Researcher: The target is an HTH arsR-type domain-containing protein: MQRLAETFKVLGDSMRTKIIFALSQEELCICDIANLLGATKSAVSHQLRILRNMRLVKNRKEGKMVFYPLDDEHITNLFSECLRHVEEYD

The starting binder is a nanobody: EVQLVESGGGLVQPGGSLRLSCAASGFEFGFYAMSWVRQAPGKGLEWIGRIGIGGNTDYNPSLQSLVTISRDNSKNTLYLQMNSLRAEDTATYYCARILNRTGRMDYWGQGTTVTVSS

Structure prediction before any mutation:
């Protein structure tokens, strides 16, 4: 129960939610994420560290550091269901 | 409410060019990959291509030399440029929003009809 609550706390942040959603669509570098969010690279880097520590994202080097989600079907499905609900009752 | 509205269709002669537009509203357009799909009369759906959040494109290999997908996030608009049109390109053209990395298209426009005929 405590792990579940901690996961929802991480997912309940606006910036982290946007980062995870964008990364569910394609692999992005910090620059791309910062441009997408209108945020500093430092702020994005901080959020990515939190997400990586929670095992929600991974990274690898391809000339520059790129980020992508852990292939966690459950998190993706949760986001899809929540998004579907919000957009149906917009 | 999520809405996708295609425009720019019409009658065009063989060899001509056409640019279709897809106006998006009701969602944060820049956070979604987008796609174009067409359906010729009496045929199934044919995928044309997609454009990602970062602007990367991926096309149906059979159409790659004839089409270009682009987006303008400041105008919430997706574009399809088509060149060297032929009668077989006659179809209804749809834009669709891609939900996630699986390529699932969760919202579709009503379509715009392109007729290539002399």

Where do they meet?

Modeller: At a largely helical site. Binder Phe31 lies on a mostly hydrophobic patch around target Phe21, CDR2 meets target Gln25 and Glu26, and CDR3 reaches target Glu87. Numbering is sequential along each chain, with no antibody scheme. All structures and effects on binding here are computed predictions, not laboratory measurements.

Researcher: What does Glu28→Arg do in the binder's CDR1?

Modeller: Glu28 has no lasting contact with the target. The variant underperforms in silico and cannot be placed reliably. The contacts don't explain why.

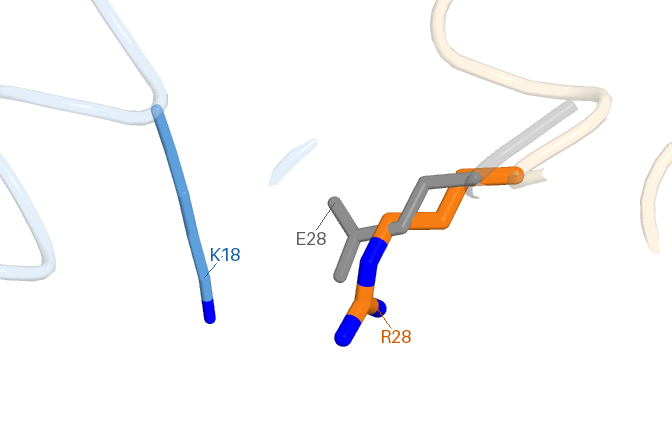
Glu28→Arg near target Lys18, with the old side chain gray, the new one orange and target residues blue. Each close-up shows one of several predicted models, with close polar atoms joined by dashes; the discussion ignores those that don't recur across predictions.

Researcher: And Arg101→Ile, in CDR3?

Modeller: Arg101 grazes target Ser24, Gln25, Thr76 and the stretch from Pro69 to Asp71. The mutation is predicted to be neutral and is not kept. Isoleucine rests against target Ser24, Thr76 and Ser80, while binder Ile53 loses target Ala22, so gains and losses may cancel.

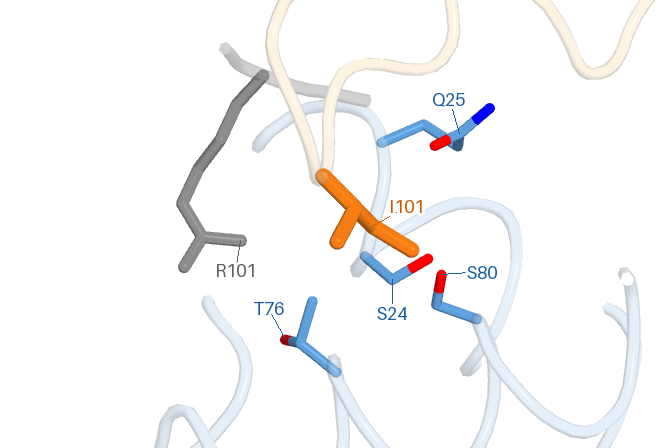
Arg101→Ile with target Ser24, Gln25, Thr76 and Ser80, the old binder overlaid on the new pose.

Researcher: What about Phe31→Arg with Arg104→Asp?

Modeller: Phe31, in CDR1, lies against target Lys18, Phe21, Leu36 and Leu37; Arg104, in CDR3, has no stable partner. The result is a large predicted loss, with no dependable pose. A positive charge probably suits that greasy patch beside a lysine poorly, though neither mutation is isolated.

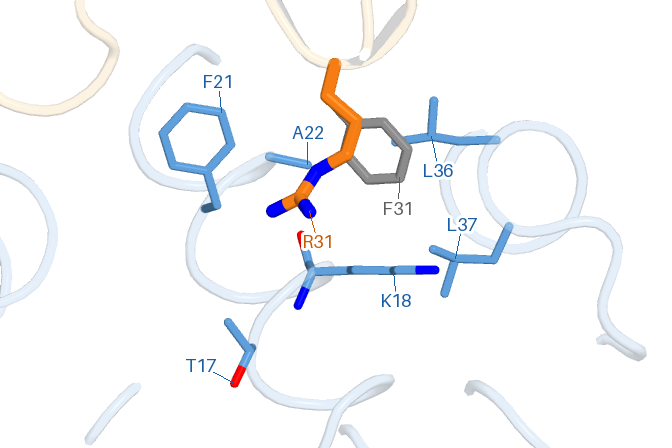
Phe31→Arg overlaid on the earlier pose, with target Lys18, Phe21, Leu36 and Leu37.

Researcher: How do Tyr32→Phe, Gly54→Val and Arg97→Asn fare together?

Modeller: Tyr32 in CDR1 touches target Phe21 and Leu83, Gly54 in CDR2 hydrogen-bonds through its backbone to target Glu26, and Arg97 in CDR3 forms a salt bridge with target Glu87. This variant is less likely to bind, by the model, and its placement is uncertain. Losing the bridge is one plausible cause.

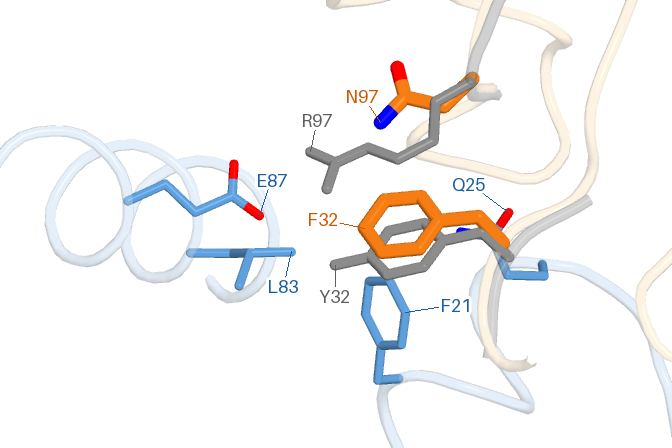
Tyr32→Phe and Arg97→Asn with target Phe21, Gln25, Leu83 and Glu87.

Researcher: And Ile53→Val, in CDR2?

Modeller: Ile53 nestles among target Ala22, Gln25, Glu26 and Leu36, its backbone bonding to Glu26. Valine is predicted to be deleterious. No clear pose emerges, but the shorter side chain may fill that space less well.

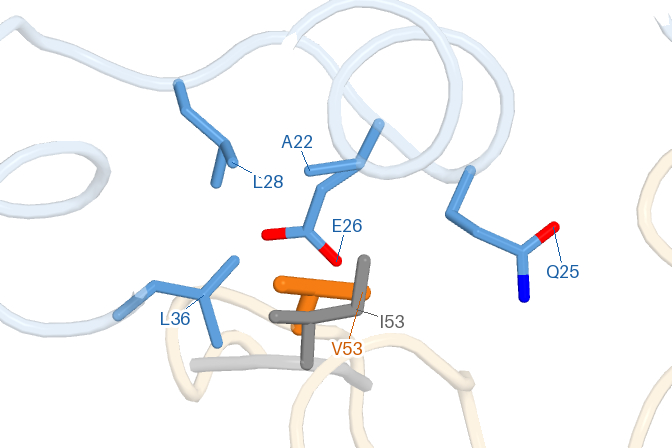
Ile53→Val among target Ala22, Gln25, Glu26, Leu28 and Leu36.

Researcher: What happens with Gly54→His and Arg97→Met?

Modeller: The original residues supply a backbone bond to target Glu26 and the bridge to target Glu87. The pair underperforms badly in silico, leaving the binding mode unresolved. Methionine cannot pair with a charge, and histidine may crowd CDR2; either could be responsible.

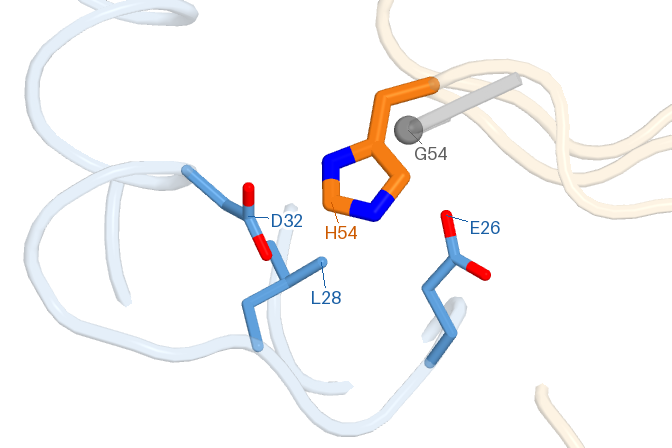
Gly54→His beside target Glu26, Leu28 and Asp32.

Researcher: What about Arg101→Pro?

Modeller: Arg101 has only its glancing contacts, including target Ser24 and Gln25. Proline is predicted to be harmless but no improvement, so the starting sequence remains the working design. It just brushes target Ser24, while binder Asn100 gains contact with target Gln25. The arginine side chain seems dispensable here.

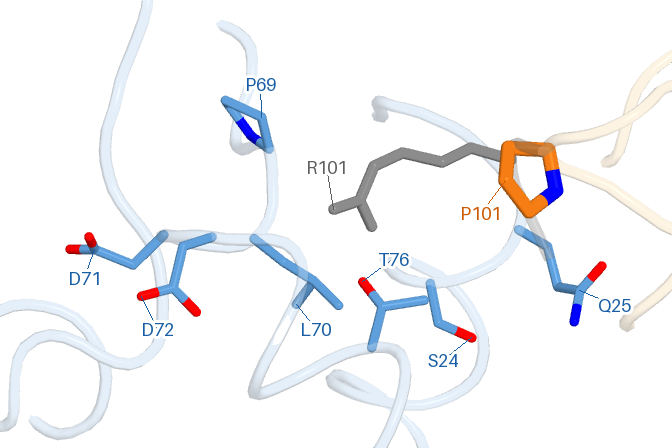
Arg101→Pro with target Ser24, Gln25, Pro69 to Asp72, and Thr76.

Researcher: And Phe31→Trp with Ile53→Thr?

Modeller: Phe31 covers the patch around target Phe21, and Ile53 the adjoining surface at target Ala22. Replacing both gives a predicted loss and no trustworthy pose. Tryptophan may be too bulky, or threonine too small and polar.

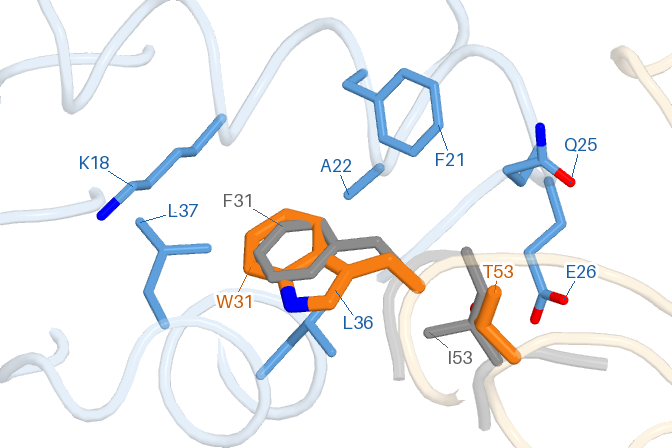
Phe31→Trp and Ile53→Thr with target Lys18, Phe21, Ala22, Gln25 and Leu36.

Researcher: What comes of Gly54→Ala with Arg104→Glu?

Modeller: Gly54 has its backbone bond to target Glu26, and Arg104 has no regular partner. This variant outperforms the start in silico and becomes the working design. Ala54 keeps the bond and adds packing against target Asp32, Glu104 skims target Arg84, and binder Leu99 and Asn100 engage target Ser80. The added methyl and the better-matched charge could each contribute.

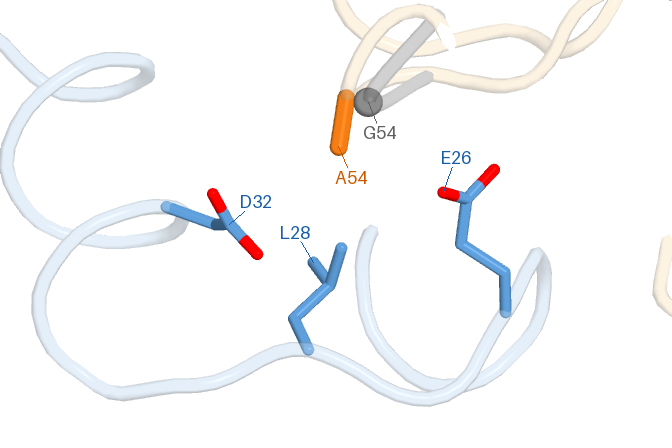
Gly54→Ala beside target Glu26, Leu28 and Asp32.

Researcher: How does Tyr32→Leu do on that background?

Modeller: The tyrosine leans on target Phe21 and Leu83. Leucine is predicted to be beneficial and is carried forward. It touches target Phe21 and Gln25, and binder Phe31 now also reaches target Ala22. A smaller hydrophobic residue may let CDR1 settle more snugly.

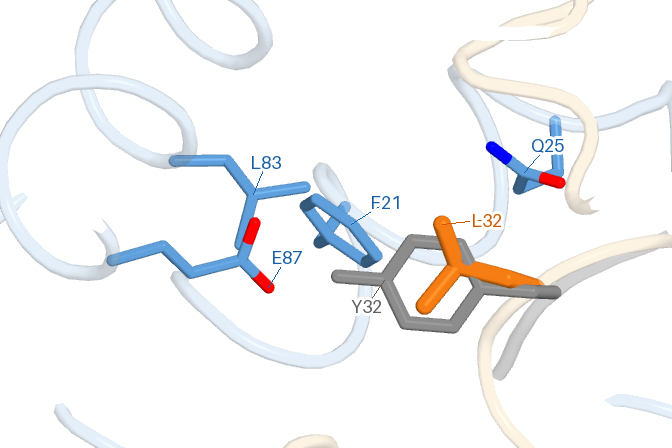
Tyr32→Leu with target Phe21, Gln25, Leu83 and Glu87.

Researcher: What about Gly26→Tyr, Arg50→Tyr and Leu99→Trp, one in each CDR?

Modeller: Gly26 lightly contacts target Glu87 and Asp90, and Arg50 forms a salt bridge with target Glu26. Leu99 lies against target Ser80, its backbone bonding to target Gln25. The combination is predicted to be very harmful. Tyr26 only grazes target Asp90, Tyr50 has no stable partner, and although Trp99 meets target Ser80 and Leu83, binder Asn100 loses target Thr76 and Ser80. The missing bridge and a displaced CDR3 are both plausible causes.

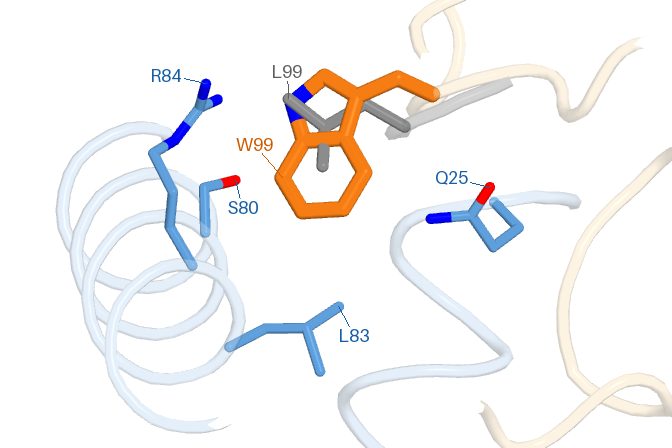
Leu99→Trp with target Gln25, Ser80, Leu83 and Arg84.

Researcher: And Arg97→His alone?

Modeller: Arg97 still pairs with target Glu87. Histidine makes the nanobody far less likely to bind, by the model, and no settled pose appears. Shorter and mostly uncharged, it probably cannot sustain the bridge. That fits the losses in the variants carrying asparagine or methionine here.

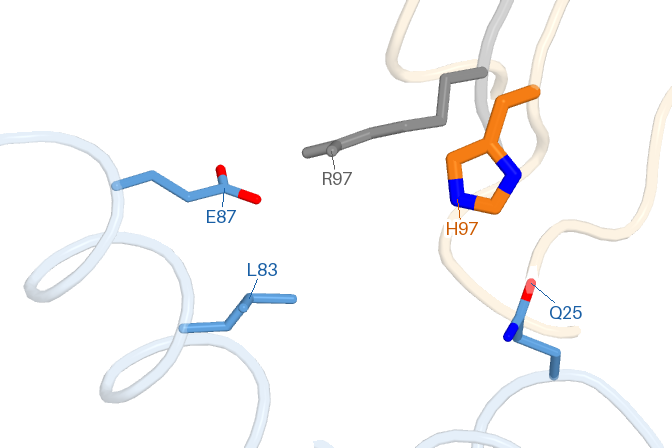
Arg97→His with target Gln25, Leu83 and Glu87.

Researcher: What do Asn56→Arg and Tyr107→Lys do?

Modeller: Asn56 in CDR2 brushes target Glu26, and Tyr107 in CDR3 brushes target Glu87. The variant performs about level with the working design in silico and is set aside. Arg56 forms salt bridges with target Glu26 and Asp32 and bonds to the backbone of target Glu27, while Lys107 stays marginal. Perhaps these bridges only repay the cost of displacing water.

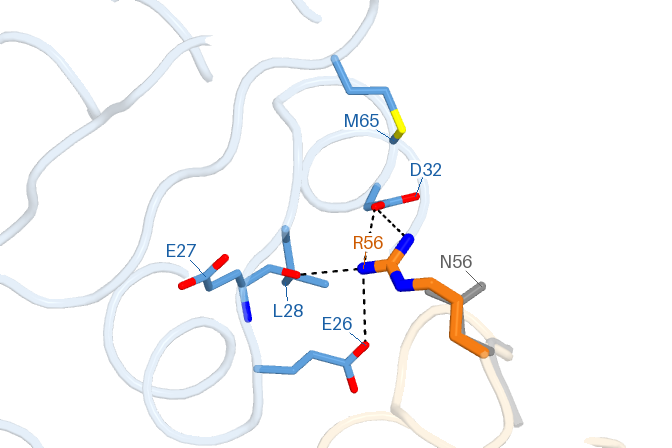
Asn56→Arg with target Glu26, Glu27, Leu28 and Asp32.

Researcher: And Gly52→His, Ala54→His and Asn56→Lys, all in CDR2?

Modeller: Gly52 and Asn56 sit at the fringe of target Glu26, and Ala54 rests on target Asp32. A large predicted loss follows. Both histidines contact target Glu26, and His54 also meets target Leu28 and Asp32, but Lys56 finds no partner and binder Ile53 loses its packing and backbone bond to Glu26. Bulky neighbours may push Ile53 out of place.

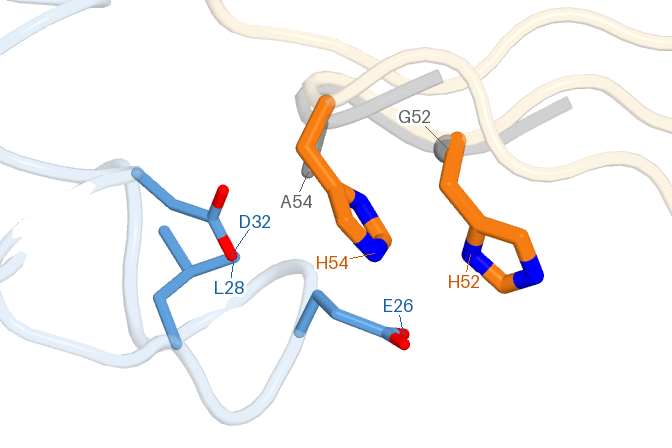
Gly52→His and Ala54→His with target Glu26, Leu28 and Asp32.

Researcher: What about Leu99→Glu, Arg101→Gln and Glu104→Ile, in CDR3?

Modeller: In the working design, Leu99 contacts target Gln25 and Ser80, Arg101 engages target Ser24, Gln25 and Glu27, and Glu104 now forms a salt bridge with target Arg84. The set is predicted to be strongly deleterious, with no reliable placement. Since position 101 tolerates other residues in earlier variants, the likelier causes are the charge at 99 and the lost bridge at 104.

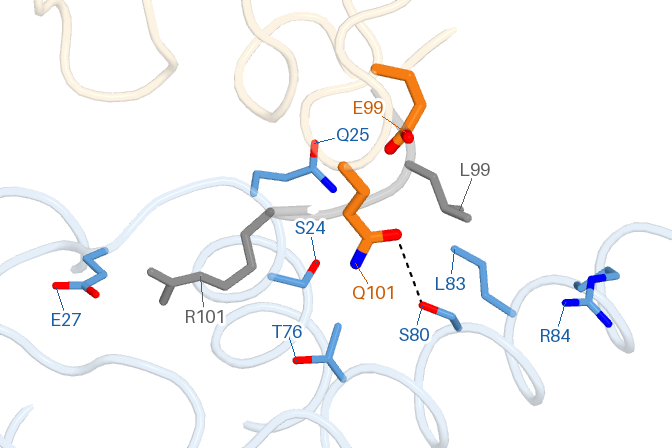
Leu99→Glu and Arg101→Gln with target Ser24, Gln25, Glu27 and Ser80.

Researcher: How does Phe31→Ile fare?

Modeller: The ring spans target Lys18, Phe21, Ala22, Leu36 and Leu37. Isoleucine underperforms in silico. It retains only target Phe21, although binder Ile53 picks up target Leu36. Hydrophobicity alone seems insufficient without phenylalanine's reach and shape.

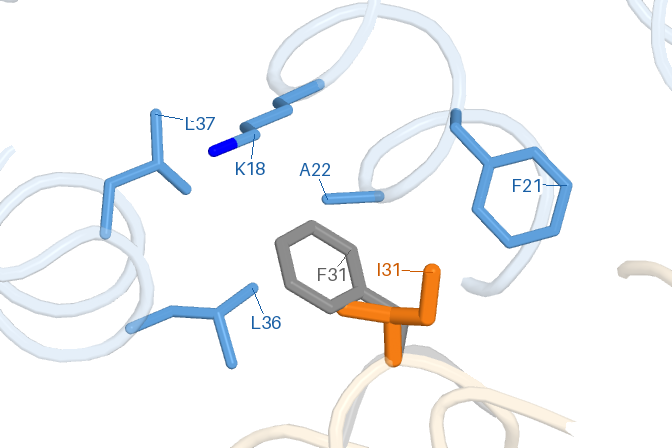
Phe31→Ile with target Lys18, Phe21, Ala22, Leu36 and Leu37.

Researcher: And Ala33→Gly together with Asn56→Arg and Tyr107→Lys?

Modeller: Ala33, in CDR1, bonds through its backbone to target Gln25; Asn56 and Tyr107 skim target Glu26 and Glu87, respectively. This is a predicted gain, and all three mutations enter the working design. Gly33 keeps the bond, Arg56 again bridges target Glu26 and Asp32, and Lys107 remains peripheral, while binder Phe31 loses target Ala22. Because the other two mutations are neutral without it, Gly33 appears to tip the balance, though the contacts don't show how.

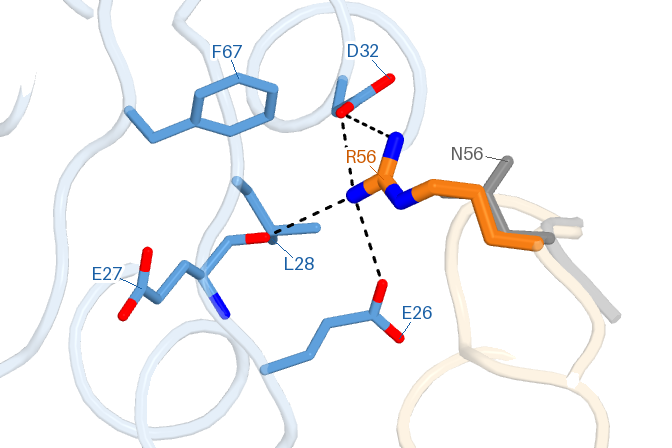
Asn56→Arg with target Glu26, Glu27, Leu28, Asp32 and Phe67.

Researcher: What does Arg56→Leu do?

Modeller: Arg56 holds those salt bridges and a bond to the backbone of target Glu27. The swap is predicted to be neutral, so arginine stays. Leucine makes no persistent contact, while binder Ala54 regains a backbone bond to target Glu26. That bond may compensate, or the bridges may simply be worth little.

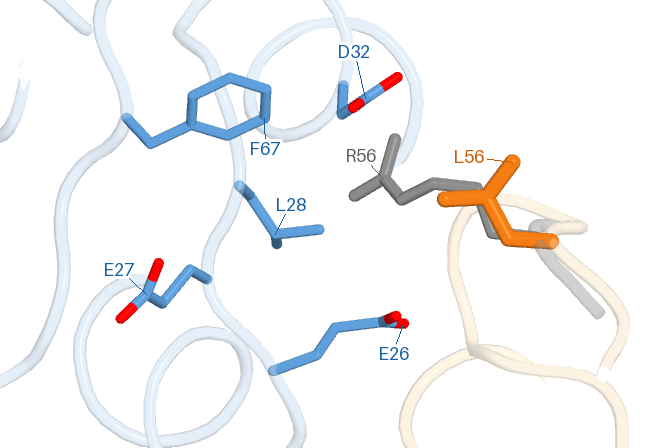
Arg56→Leu with target Glu26, Glu27, Leu28, Asp32 and Phe67.

Researcher: Which design comes out best overall?

Modeller: The one carrying Tyr32→Leu, Ala33→Gly, Gly54→Ala, Asn56→Arg, Arg104→Glu and Tyr107→Lys. It far outperforms the start in silico, with moderate confidence in its predicted interface.

Its sequence is: EVQLVESGGGLVQPGGSLRLSCAASGFEFGFLGMSWVRQAPGKGLEWIGRIGIAGRTDYNPSLQSLVTISRDNSKNTLYLQMNSLRAEDTATYYCARILNRTGEMDKWGQGTTVTVSS

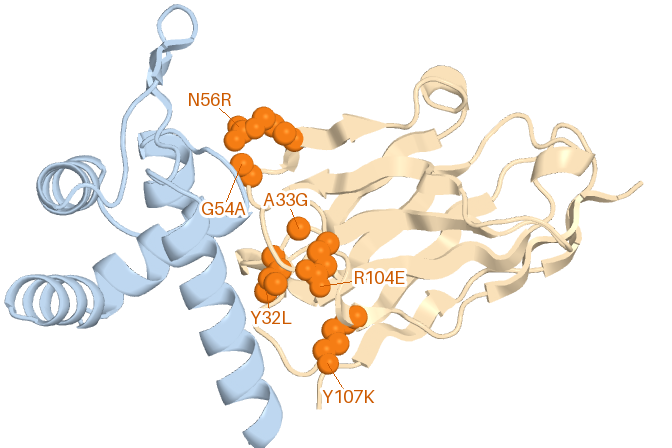
The final complex, with the target pale blue, the binder pale orange and side chains that differ from the start as orange spheres.

Researcher: What does this target want from a binder?

Modeller: The predictions favor three binder anchors: phenylalanine at 31 across target Phe21, Leu36 and Leu37, isoleucine at 53 against target Ala22, Gln25 and Glu26, and arginine at 97 opposite target Glu87. A single substitution at each brings a predicted loss, even the conservative Ile53→Val.

Around these, they favor leucine at 32 and, at least alongside Arg56 and Lys107, glycine at 33, both meeting target Gln25. A small alanine at 54 and a glutamate at 104, facing target Arg84, are supported as a pair. Positions 56 and 101 look permissive, and extra contacts there need not improve predicted binding.

The predictions disfavor bulk at 52 and 54, tryptophan or glutamate at 99, and losing the bridge from binder Arg50 to target Glu26, although those warnings all come from combined mutations.